# Reshaping a helical minibinder against a DUF4240 protein

The surface covered by this binder ran from an acidic helical face, across a tryptophan-bearing helix, to a partly hydrophobic loop near the C-terminus. It belonged to a DUF4240 domain-containing protein from Planctomycetia. Every structure and binding effect described here was predicted by computation, and none was measured.

The target sequence: MPRLRGNNCGNQFVGASGIAEEGKMDNEPYRGSFSPDDISPWFWDIVARADRNRERLEAELHGMTREEIIRFNDEFEEAAVQLVDEPFLSYMGDGVSEDGAQDIADYVVSQGKGVYAEIWARPETIPTTVKPNEPHTFAGLASNVFWERFRELIPYQLDEF

The starting binder, 82 residues in two helices: MSERRELRRRIIRENRRFRNQIDIIARKLRRALERLENAEDPEDAEEEILELAQLYIYAREVFRRHRKSVERDLRELEEERR

The predicted pose of the binder on its target:
């Protein structure tokens, strides 16, 4: 449970009781059946070993098969796309651009399962900005390594016909 | 309504893949141009010119594939409206 500090400013543990369960259906987040656990442990383990370091992730990717790089990219994008939706978009701020929302989502996935799951459980904690040229994000790295190794466009695995 | 959400998510994924690939190409173009400007001998300059040509081919393939994806998505949207 979160600490009880702050009760003087807020009289309730927002996440500690069943307040969300008493709300109307209109208060329910649009999450469908997805859960962070639907992204494979294999993917999250790679992200964890990379420890937000681009060079470590590139080393992991260079050691993968062609098919593993494609799978890693697909899982990264699947996890990210779940955050480019309500309720997360509303918490990112009124002025967030489509590119800004994508950057925030990629950043959150790059922080690993723990951070991702915390934000999934408490959408209001999603960051509202990401620095230009943020060093702790993995956006685009799988595509980059794929091009370097094969001189080919990384395929859309589900769309390969 | 879950079909609309899944189609929306697919379109978002396709656009993100396209943007990420273009961003990679743009960064590589900038680096290759910087190396070309700083090249001290003709062989190094020639290598960078070849890299720029490869990046052009890469960009062309990225746009071609993305156009196909958009055309398919629009066709599916039109079929859904029927």
């Amino acid at each position: 449970m979160p600490r009880l500090r702050g009760n003087n400013c807020g009289n309730q543990f927002v996440g500690a009781s069943g307040i969300a369960e008493e709300g109307k259906m209109d208060n329910e987040p649009y999450r469908g059946s997805f859960s962070p656990d639907d992204i494979s442990p294999w993917f999250w383990d790679i992200v964890a070993r990379a420890d937000r370091n681009r060079e470590r992730l590139e080393a992991e990717l260079h050691g993968m098969t062609r098919e593993e790089i494609i799978r890693f990219n697909d899982e990264f994008e699947e996890a990210a796309v779940q955050l480019v939706d309500e309720p997360f978009l509303s918490y990112m701020g009124d002025g967030v651009s489509e590119d800004g929302a994508q950057d925030i989502a990629d950043y959150v996935v790059s922080q690993g399962k723990g951070v991702y799951a915390e934000i999934w459980a408490r959408p209001e904690t999603i960051p509202t900005t990401v620095k230009p040229n943020e060093p702790h994000t993995f956006a685009g790295l799988a595509s980059n390594v794929f091009w370097e190794r094969f001189r080919e466009l990384i395929p859309y695995q589900l769309d390969e016909f | 309504m879950s079909e609309r959400r899944e189609l929306r998510r697919r379109i978002i994924r396709e656009n993100r893949r396209f943007r990420n690939q273009i961003d990679i190409i743009a960064r590589k173009l900038r680096r290759a141009l910087e190396r070309l400007e700083n090249a001290e001998d003709p062989e190094d300059a020639e290598e960078e010119i070849l890299e720029l040509a490869q990046l052009y081919i890469y960009a062309r393939e990225v746009f071609r594939r993305h156009r196909k994806s958009v055309e398919r998505d629009l066709r599916e949207l039109e079929e859904e409206r029927r």

Each mutant was made from the best design so far, the incumbent, and compared with it. Substitutions were always in the binder, and the contact partners named for them belong to the target.

## Ile12→Met

We began in the binder's first helix, where Ile12 rested against the target's Val81. The Met12 variant's predicted binding paralleled the incumbent's. Methionine leaned on Val84 instead, with a backbone hydrogen bond involving Gln102. One hydrophobic contact had apparently replaced another, and isoleucine stayed.

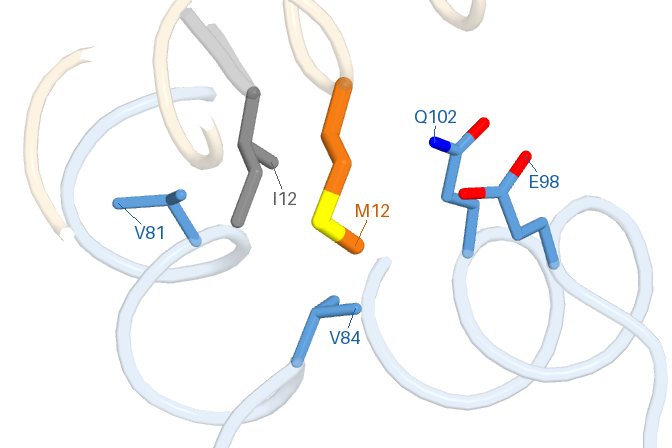
Ile12→Met beside Val81, Val84 and Gln102, with the old side chain gray, the new one orange and target residues blue. Here and below, any dashes link polar atoms that lie close in one sampled model; the text follows the consensus of the predictions, so the two can differ.

## Arg8→Asn

Arg8 formed a salt bridge with the target's Asp85 and a hydrogen bond to the backbone of Val84. Introduced into the binder, asparagine gave a computed affinity that was conserved. It held no lasting contact, and the binder settled differently, suggesting that Arg8's interactions were dispensable. The substitution was not kept.

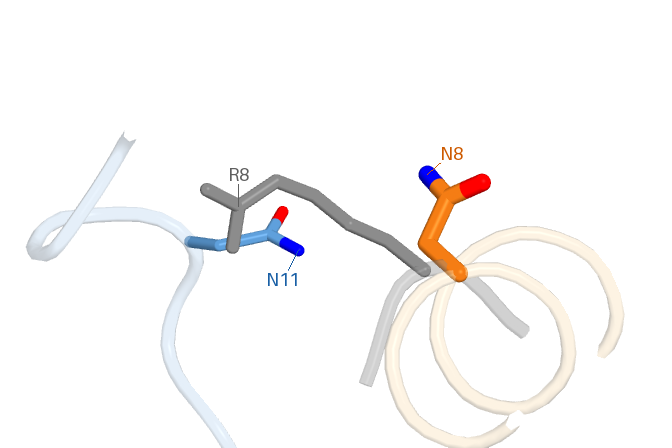
Arg8→Asn near the target's Asn11, with the old binder superimposed on the new pose.

## Ile12→Lys + Arg19→Gln + Gln21→Met

Ile12 touched the target's Val81, and Gln21 its Leu153, while Arg19 paired with Asp99 and Asp103 and hydrogen-bonded to Gln102. These substitutions likely made a looser binder than the incumbent. The mutant could not be placed reliably, so its contacts were unknown. Putting charge beside a valine or removing salt bridges could each have hurt, but neither was isolated.

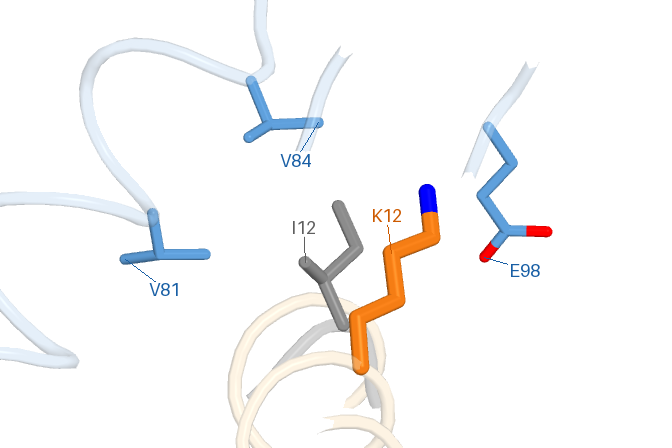
Ile12→Lys with the target's Val81, Val84 and Glu98, the variant overlaid on the earlier design's pose.

## Arg5→Met + Lys28→Ser

The binder's Arg5 paired with the target's Asp85. Lys28 lay against Trp147, hydrogen-bonded to Asn144 and bridged to Glu148. This variant was predicted to leave the binder far better able to bind the target, and it became the incumbent.

Met5 only grazed Tyr30 and Asp85, while Ser28 hydrogen-bonded to Trp147. The binder moved, bringing its Ile24 onto the target's Leu153. A shorter side chain at 28 may have allowed closer seating, though the credit belonged to the pair.

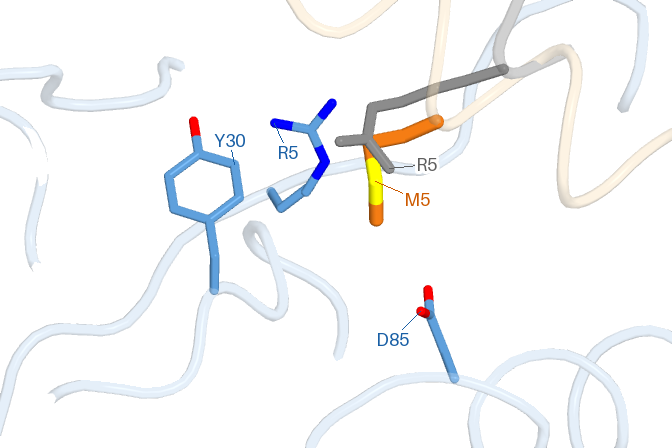
Arg5→Met in the binder, alongside the target's Arg5, Tyr30 and Asp85.

## Tyr58→Asp

On the second helix, Tyr58 lay against the target's Trp147 and Leu153 and hydrogen-bonded to the backbone of Arg151. The Asp58 variant's modelled binding outperformed the incumbent's, and it was carried forward. Aspartate scarcely reached Trp147, while the repositioned binder set its Arg13 against the target's Leu158. Perhaps the bulky ring had obstructed a better fit, since aspartate's own contacts explained little.

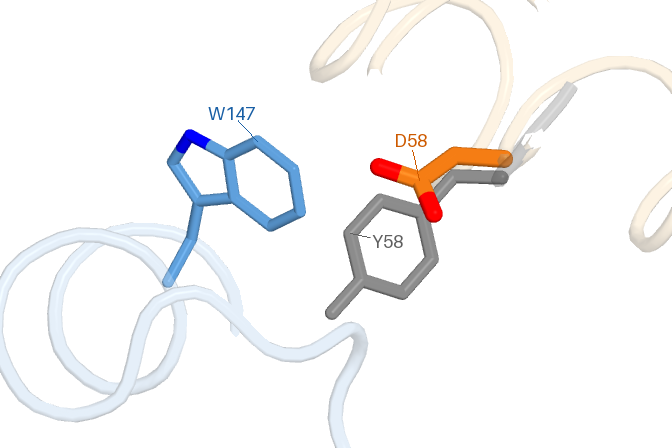
Tyr58→Asp by the target's Trp147, with the old binder fitted onto the new pose.

## Arg4→Ser + Val70→Leu

Arg4 had no regular partner, and Val70 just brushed the target's Gln12 and Val14. Together, the substitutions gave a predicted affinity that was conserved. Neither new residue engaged the target. In the altered pose, gains at the target's Tyr156, Arg151 and Trp147 may have offset losses that included binder Arg8's contacts. The incumbent stood.

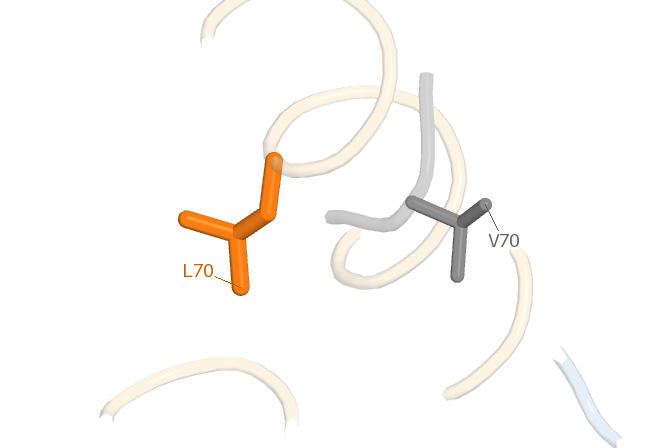
Val70→Leu, with the old binder aligned to the new pose and no target residue near enough to draw.

## Leu7→Glu

Leu7, in the first helix, made no consistent contact with the target. Glutamate there likely made a far looser binder, and was discarded. It found no partner either, and although the pose changed, the contacts did not explain the loss. Leucine may have supported the binder's own fold, or added negative charge may have suited this acidic target poorly.

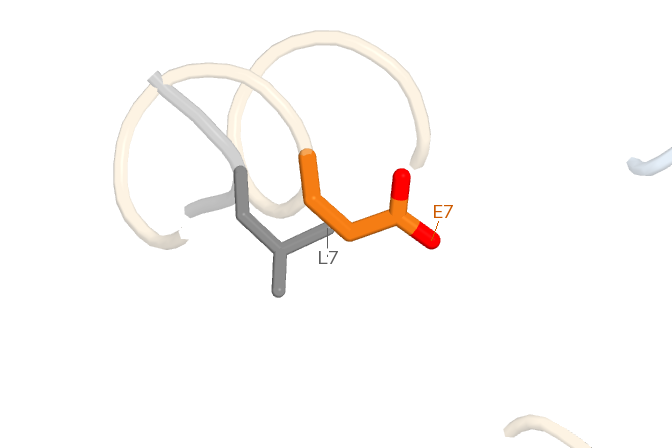
Leu7→Glu, with no target residue within drawing range.

## Arg27→Tyr

Arg27 hydrogen-bonded to the target's Asn144. The Tyr27 variant was expected to leave the binder less able to bind. The ring rested on the target's Met1, and the binder shifted, with its Arg19 gaining polar contacts at the target's Asp99 and Asp103. Those apparently did not compensate for losing the flexible donor to Asn144, so arginine remained.

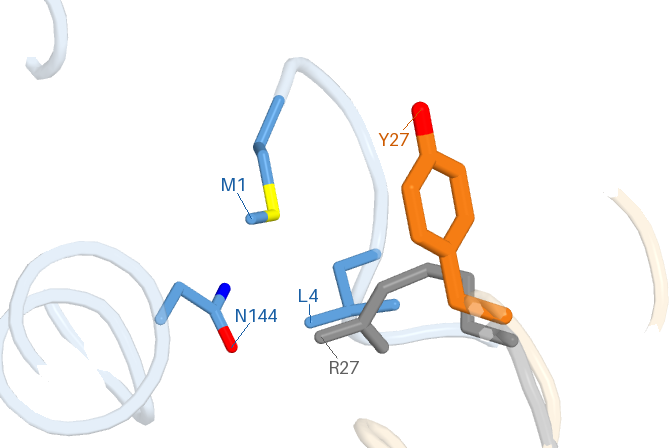
Arg27→Tyr among the target's Met1, Leu4 and Asn144.

## Glu14→Thr

Glu14 only skimmed the target's Leu158. The Thr14 variant's computed binding matched the incumbent's. Threonine met Tyr156, and as the binder resettled, its Leu52 and Leu55 reached the target's Trp147 and Leu153, while Glu48 replaced Glu51 as the partner of the target's Arg151. These added contacts brought no evident advantage, and the mutant was set aside.

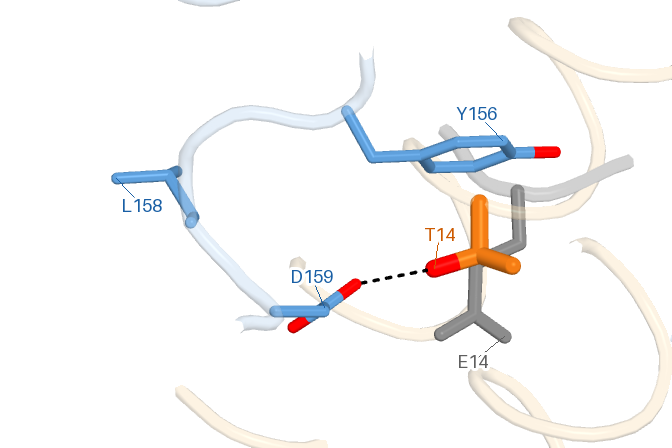
Glu14→Thr near the target's Tyr156, Leu158 and Asp159.

## Met1→Gly + Arg9→Lys

The binder's Met1 was clear of the interface, whereas Arg9 lay along the target's Val81 and paired with Asp85. With both substitutions, modelled affinity was conserved, and the incumbent stayed. Gly1 remained unengaged in a shifted pose. Lys9 kept Val81 and traded the salt bridge for a hydrogen bond to Gln82, plausibly an even exchange.

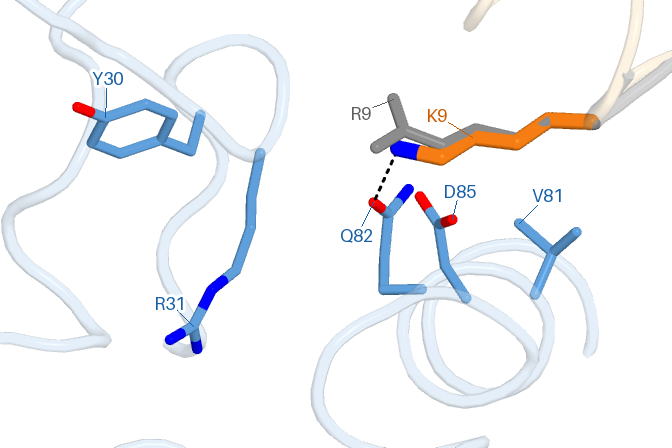
Arg9→Lys with the target's Val81, Gln82 and Asp85.

## Arg10→Gln

Arg10 leaned on the target's Leu158. Glutamine likely made the binder neither tighter nor looser. It gave up that contact, and the second helix rearranged its contacts much as it had with Thr14. Position 10 seemed to contribute little, and the incumbent was unchanged.

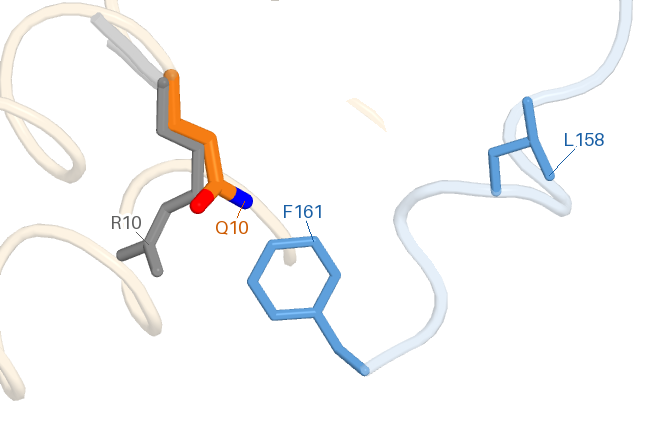
Arg10→Gln beside the target's Leu158 and Phe161.

## Arg19→Asp + Gln21→Lys + Ser69→Asp

Arg19 bridged to the target's Asp99, Gln21 touched Leu153, and Ser69 had no stable partner. This variant was predicted to leave the binder less able to bind, and was dropped. Lys21 still met Leu153 and Asp69 stayed free, but Asp19 now sat close to the target's Asp99. Turning attraction into repulsion was a plausible cause, though it was not tested alone.

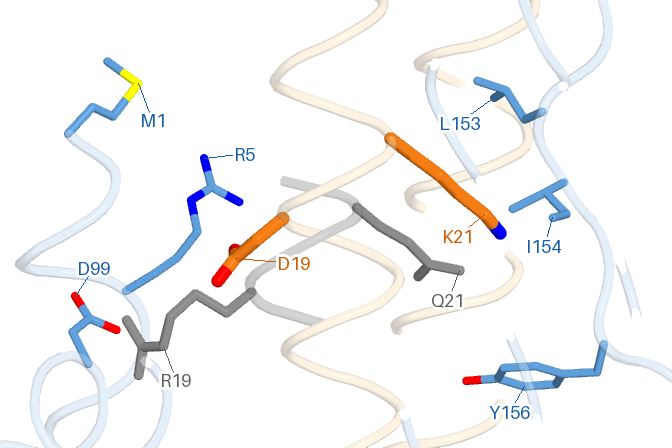
Gln21→Lys and Arg19→Asp, with the target's Asp99, Leu153, Ile154 and Tyr156.

## Arg10→Gln + Gln21→His + Arg81→Leu

Arg10 contacted the target's Leu158 and Gln21 its Leu153, while the binder's Arg81 lay outside the interface. The variant's predicted binding outperformed the incumbent's, and all three substitutions were carried forward.

Gln10 and Leu81 formed no persistent contacts. His21 nestled against Leu153 and Tyr156 and hydrogen-bonded to the backbone of Ile154, and in the new pose the binder's Arg17 also reached Ile154. Histidine's flat, polar ring suited a loop offering both hydrophobic side chains and accessible backbone. With Gln10 neutral on its own, His21 was the likeliest contributor, but Leu81 could not be excluded.

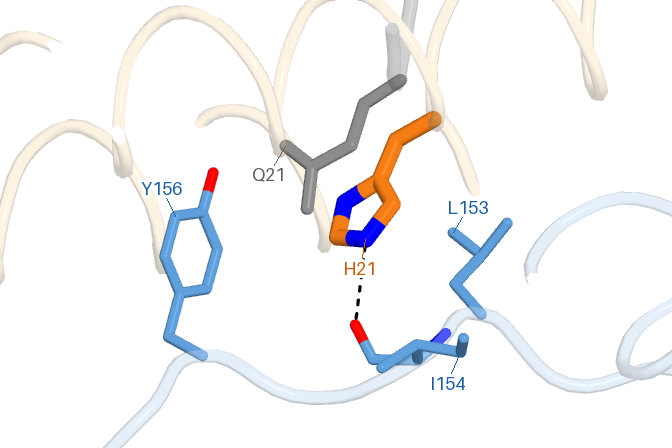
Gln21→His against the target's Leu153, Ile154 and Tyr156.

## Arg4→His + Arg8→Lys

Arg4 was still unpaired, and Arg8 held the target's Asp85 and the backbone of Val84. The substitutions gave an expected affinity that was conserved. Neither new residue kept hold of the target, again suggesting that Arg8's contacts mattered little. Both arginines stayed.

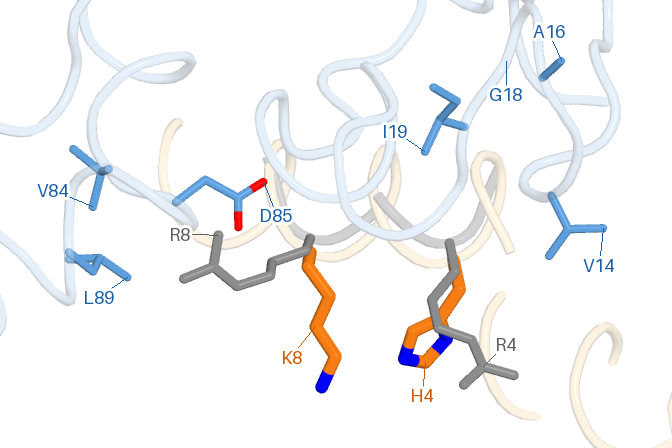
Arg8→Lys and Arg4→His, with target residues including Val84, Asp85 and Leu89.

## Arg9→Ala + Glu14→Asp

Arg9 engaged the target's Val81, Gln82 and Asp85, and Glu14 now rested on Tyr156. The pair likely made the binder neither tighter nor looser, and was not adopted. Ala9 still touched Val81, and Asp14 still touched Tyr156. Arg9's polar contacts seemed expendable, perhaps because water competes well for such partners at an interface's edge.

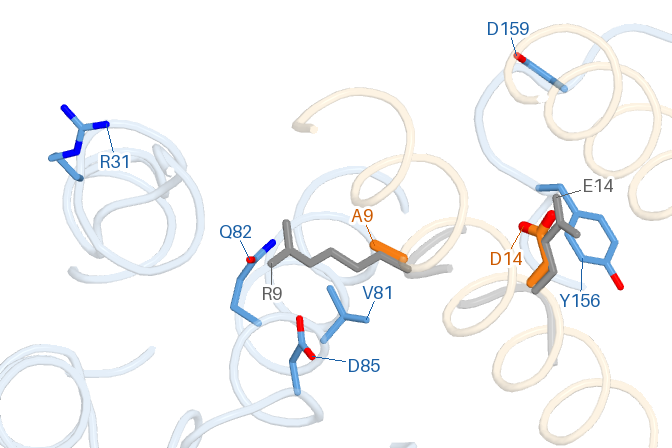
Arg9→Ala and Glu14→Asp near the target's Val81, Gln82, Asp85 and Tyr156.

## Arg17→Gln

Arg17 formed salt bridges with the target's Asp74 and Glu77, lay against Ile154 and Tyr156, and hydrogen-bonded to the backbone of Pro155. The Gln17 variant was computed to leave the binder less able to bind. Glutamine retained Tyr156 and hydrogen-bonded to Glu77, but lost the rest. Arginine's charge and reach were probably needed to link the acidic helix to the loop, and it was kept.

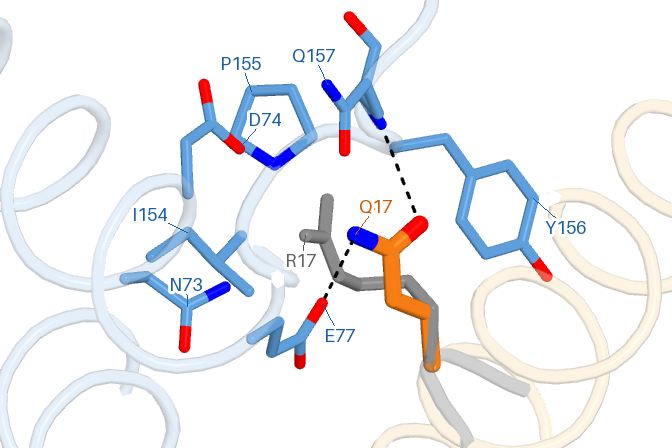
Arg17→Gln between the target's Asp74, Glu77, Ile154, Pro155 and Tyr156.

## Leu7→Glu + Arg17→Gln + Leu74→Gly

The binder's Leu7 and Leu74 had no settled target contacts, while Arg17 spanned the target's acidic helix and loop. This variant's predicted binding fell far below the incumbent's. Gln17 kept only Tyr156, Glu7 and Gly74 found no partners, and the displaced binder's Arg16 lost the target's Phe76 and Glu77. Glu7 and Gln17 had each been unfavorable alone, and glycine may also have destabilized the second helix.

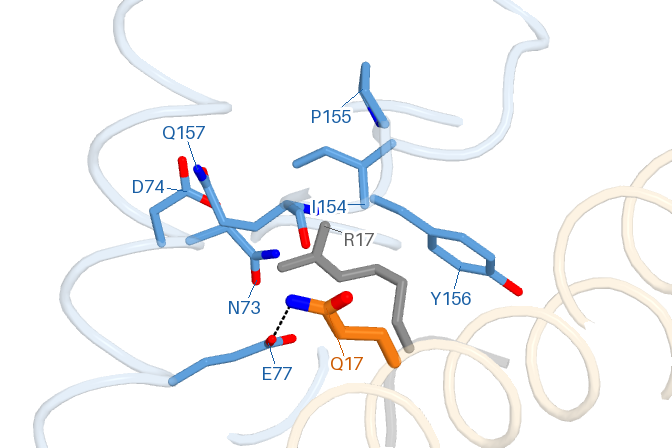
Arg17→Gln with the target's Asp74, Glu77 and Tyr156.

## The resulting design

The best design carried Arg5→Met + Arg10→Gln + Gln21→His + Lys28→Ser + Tyr58→Asp + Arg81→Leu. It was predicted to bind far better than the starting design, with a confidently modelled interface.

Its sequence: MSERMELRRQIIRENRRFRNHIDIIARSLRRALERLENAEDPEDAEEEILELAQLYIDAREVFRRHRKSVERDLRELEEELR

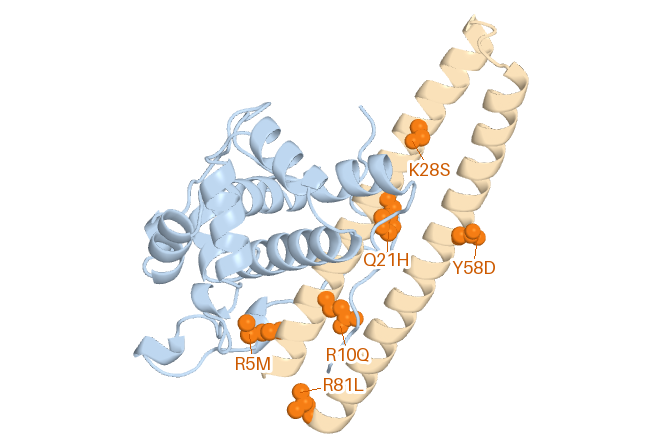
The final complex, with the target pale blue, the binder pale orange and side chains differing from the start as orange spheres.

## What this target wanted from a binder

The predictions favored long, positive side chains facing the acidic helices, with the clearest evidence for binder Arg17 at the target's Asp74 and Glu77. Binder Arg13 and Arg16 also paired with the target's Glu78 and Asp106, but were never varied. Arg27 was preferred over tyrosine beside the target's Asn144.

Around the target's Trp147, Leu153 and Tyr156, the favored design offered a hydrogen-bonding ring at binder position 21, small polar residues at 28 and 58, and hydrophobic cover from Ile24, Leu52, Leu55, Val62 and Phe63. Of these choices, only Asp58 was tested alone. Binder position 12 accepted either isoleucine or methionine, and positions 4, 8, 9, 10 and 14 tolerated the replacements tried.

The predictions argued against removing Arg17, restoring tyrosine at 58 and, less certainly, placing an acid opposite the target's Asp99. They weighed heavily against glutamate in place of binder Leu7, a residue that mattered even without a steady hold on the target.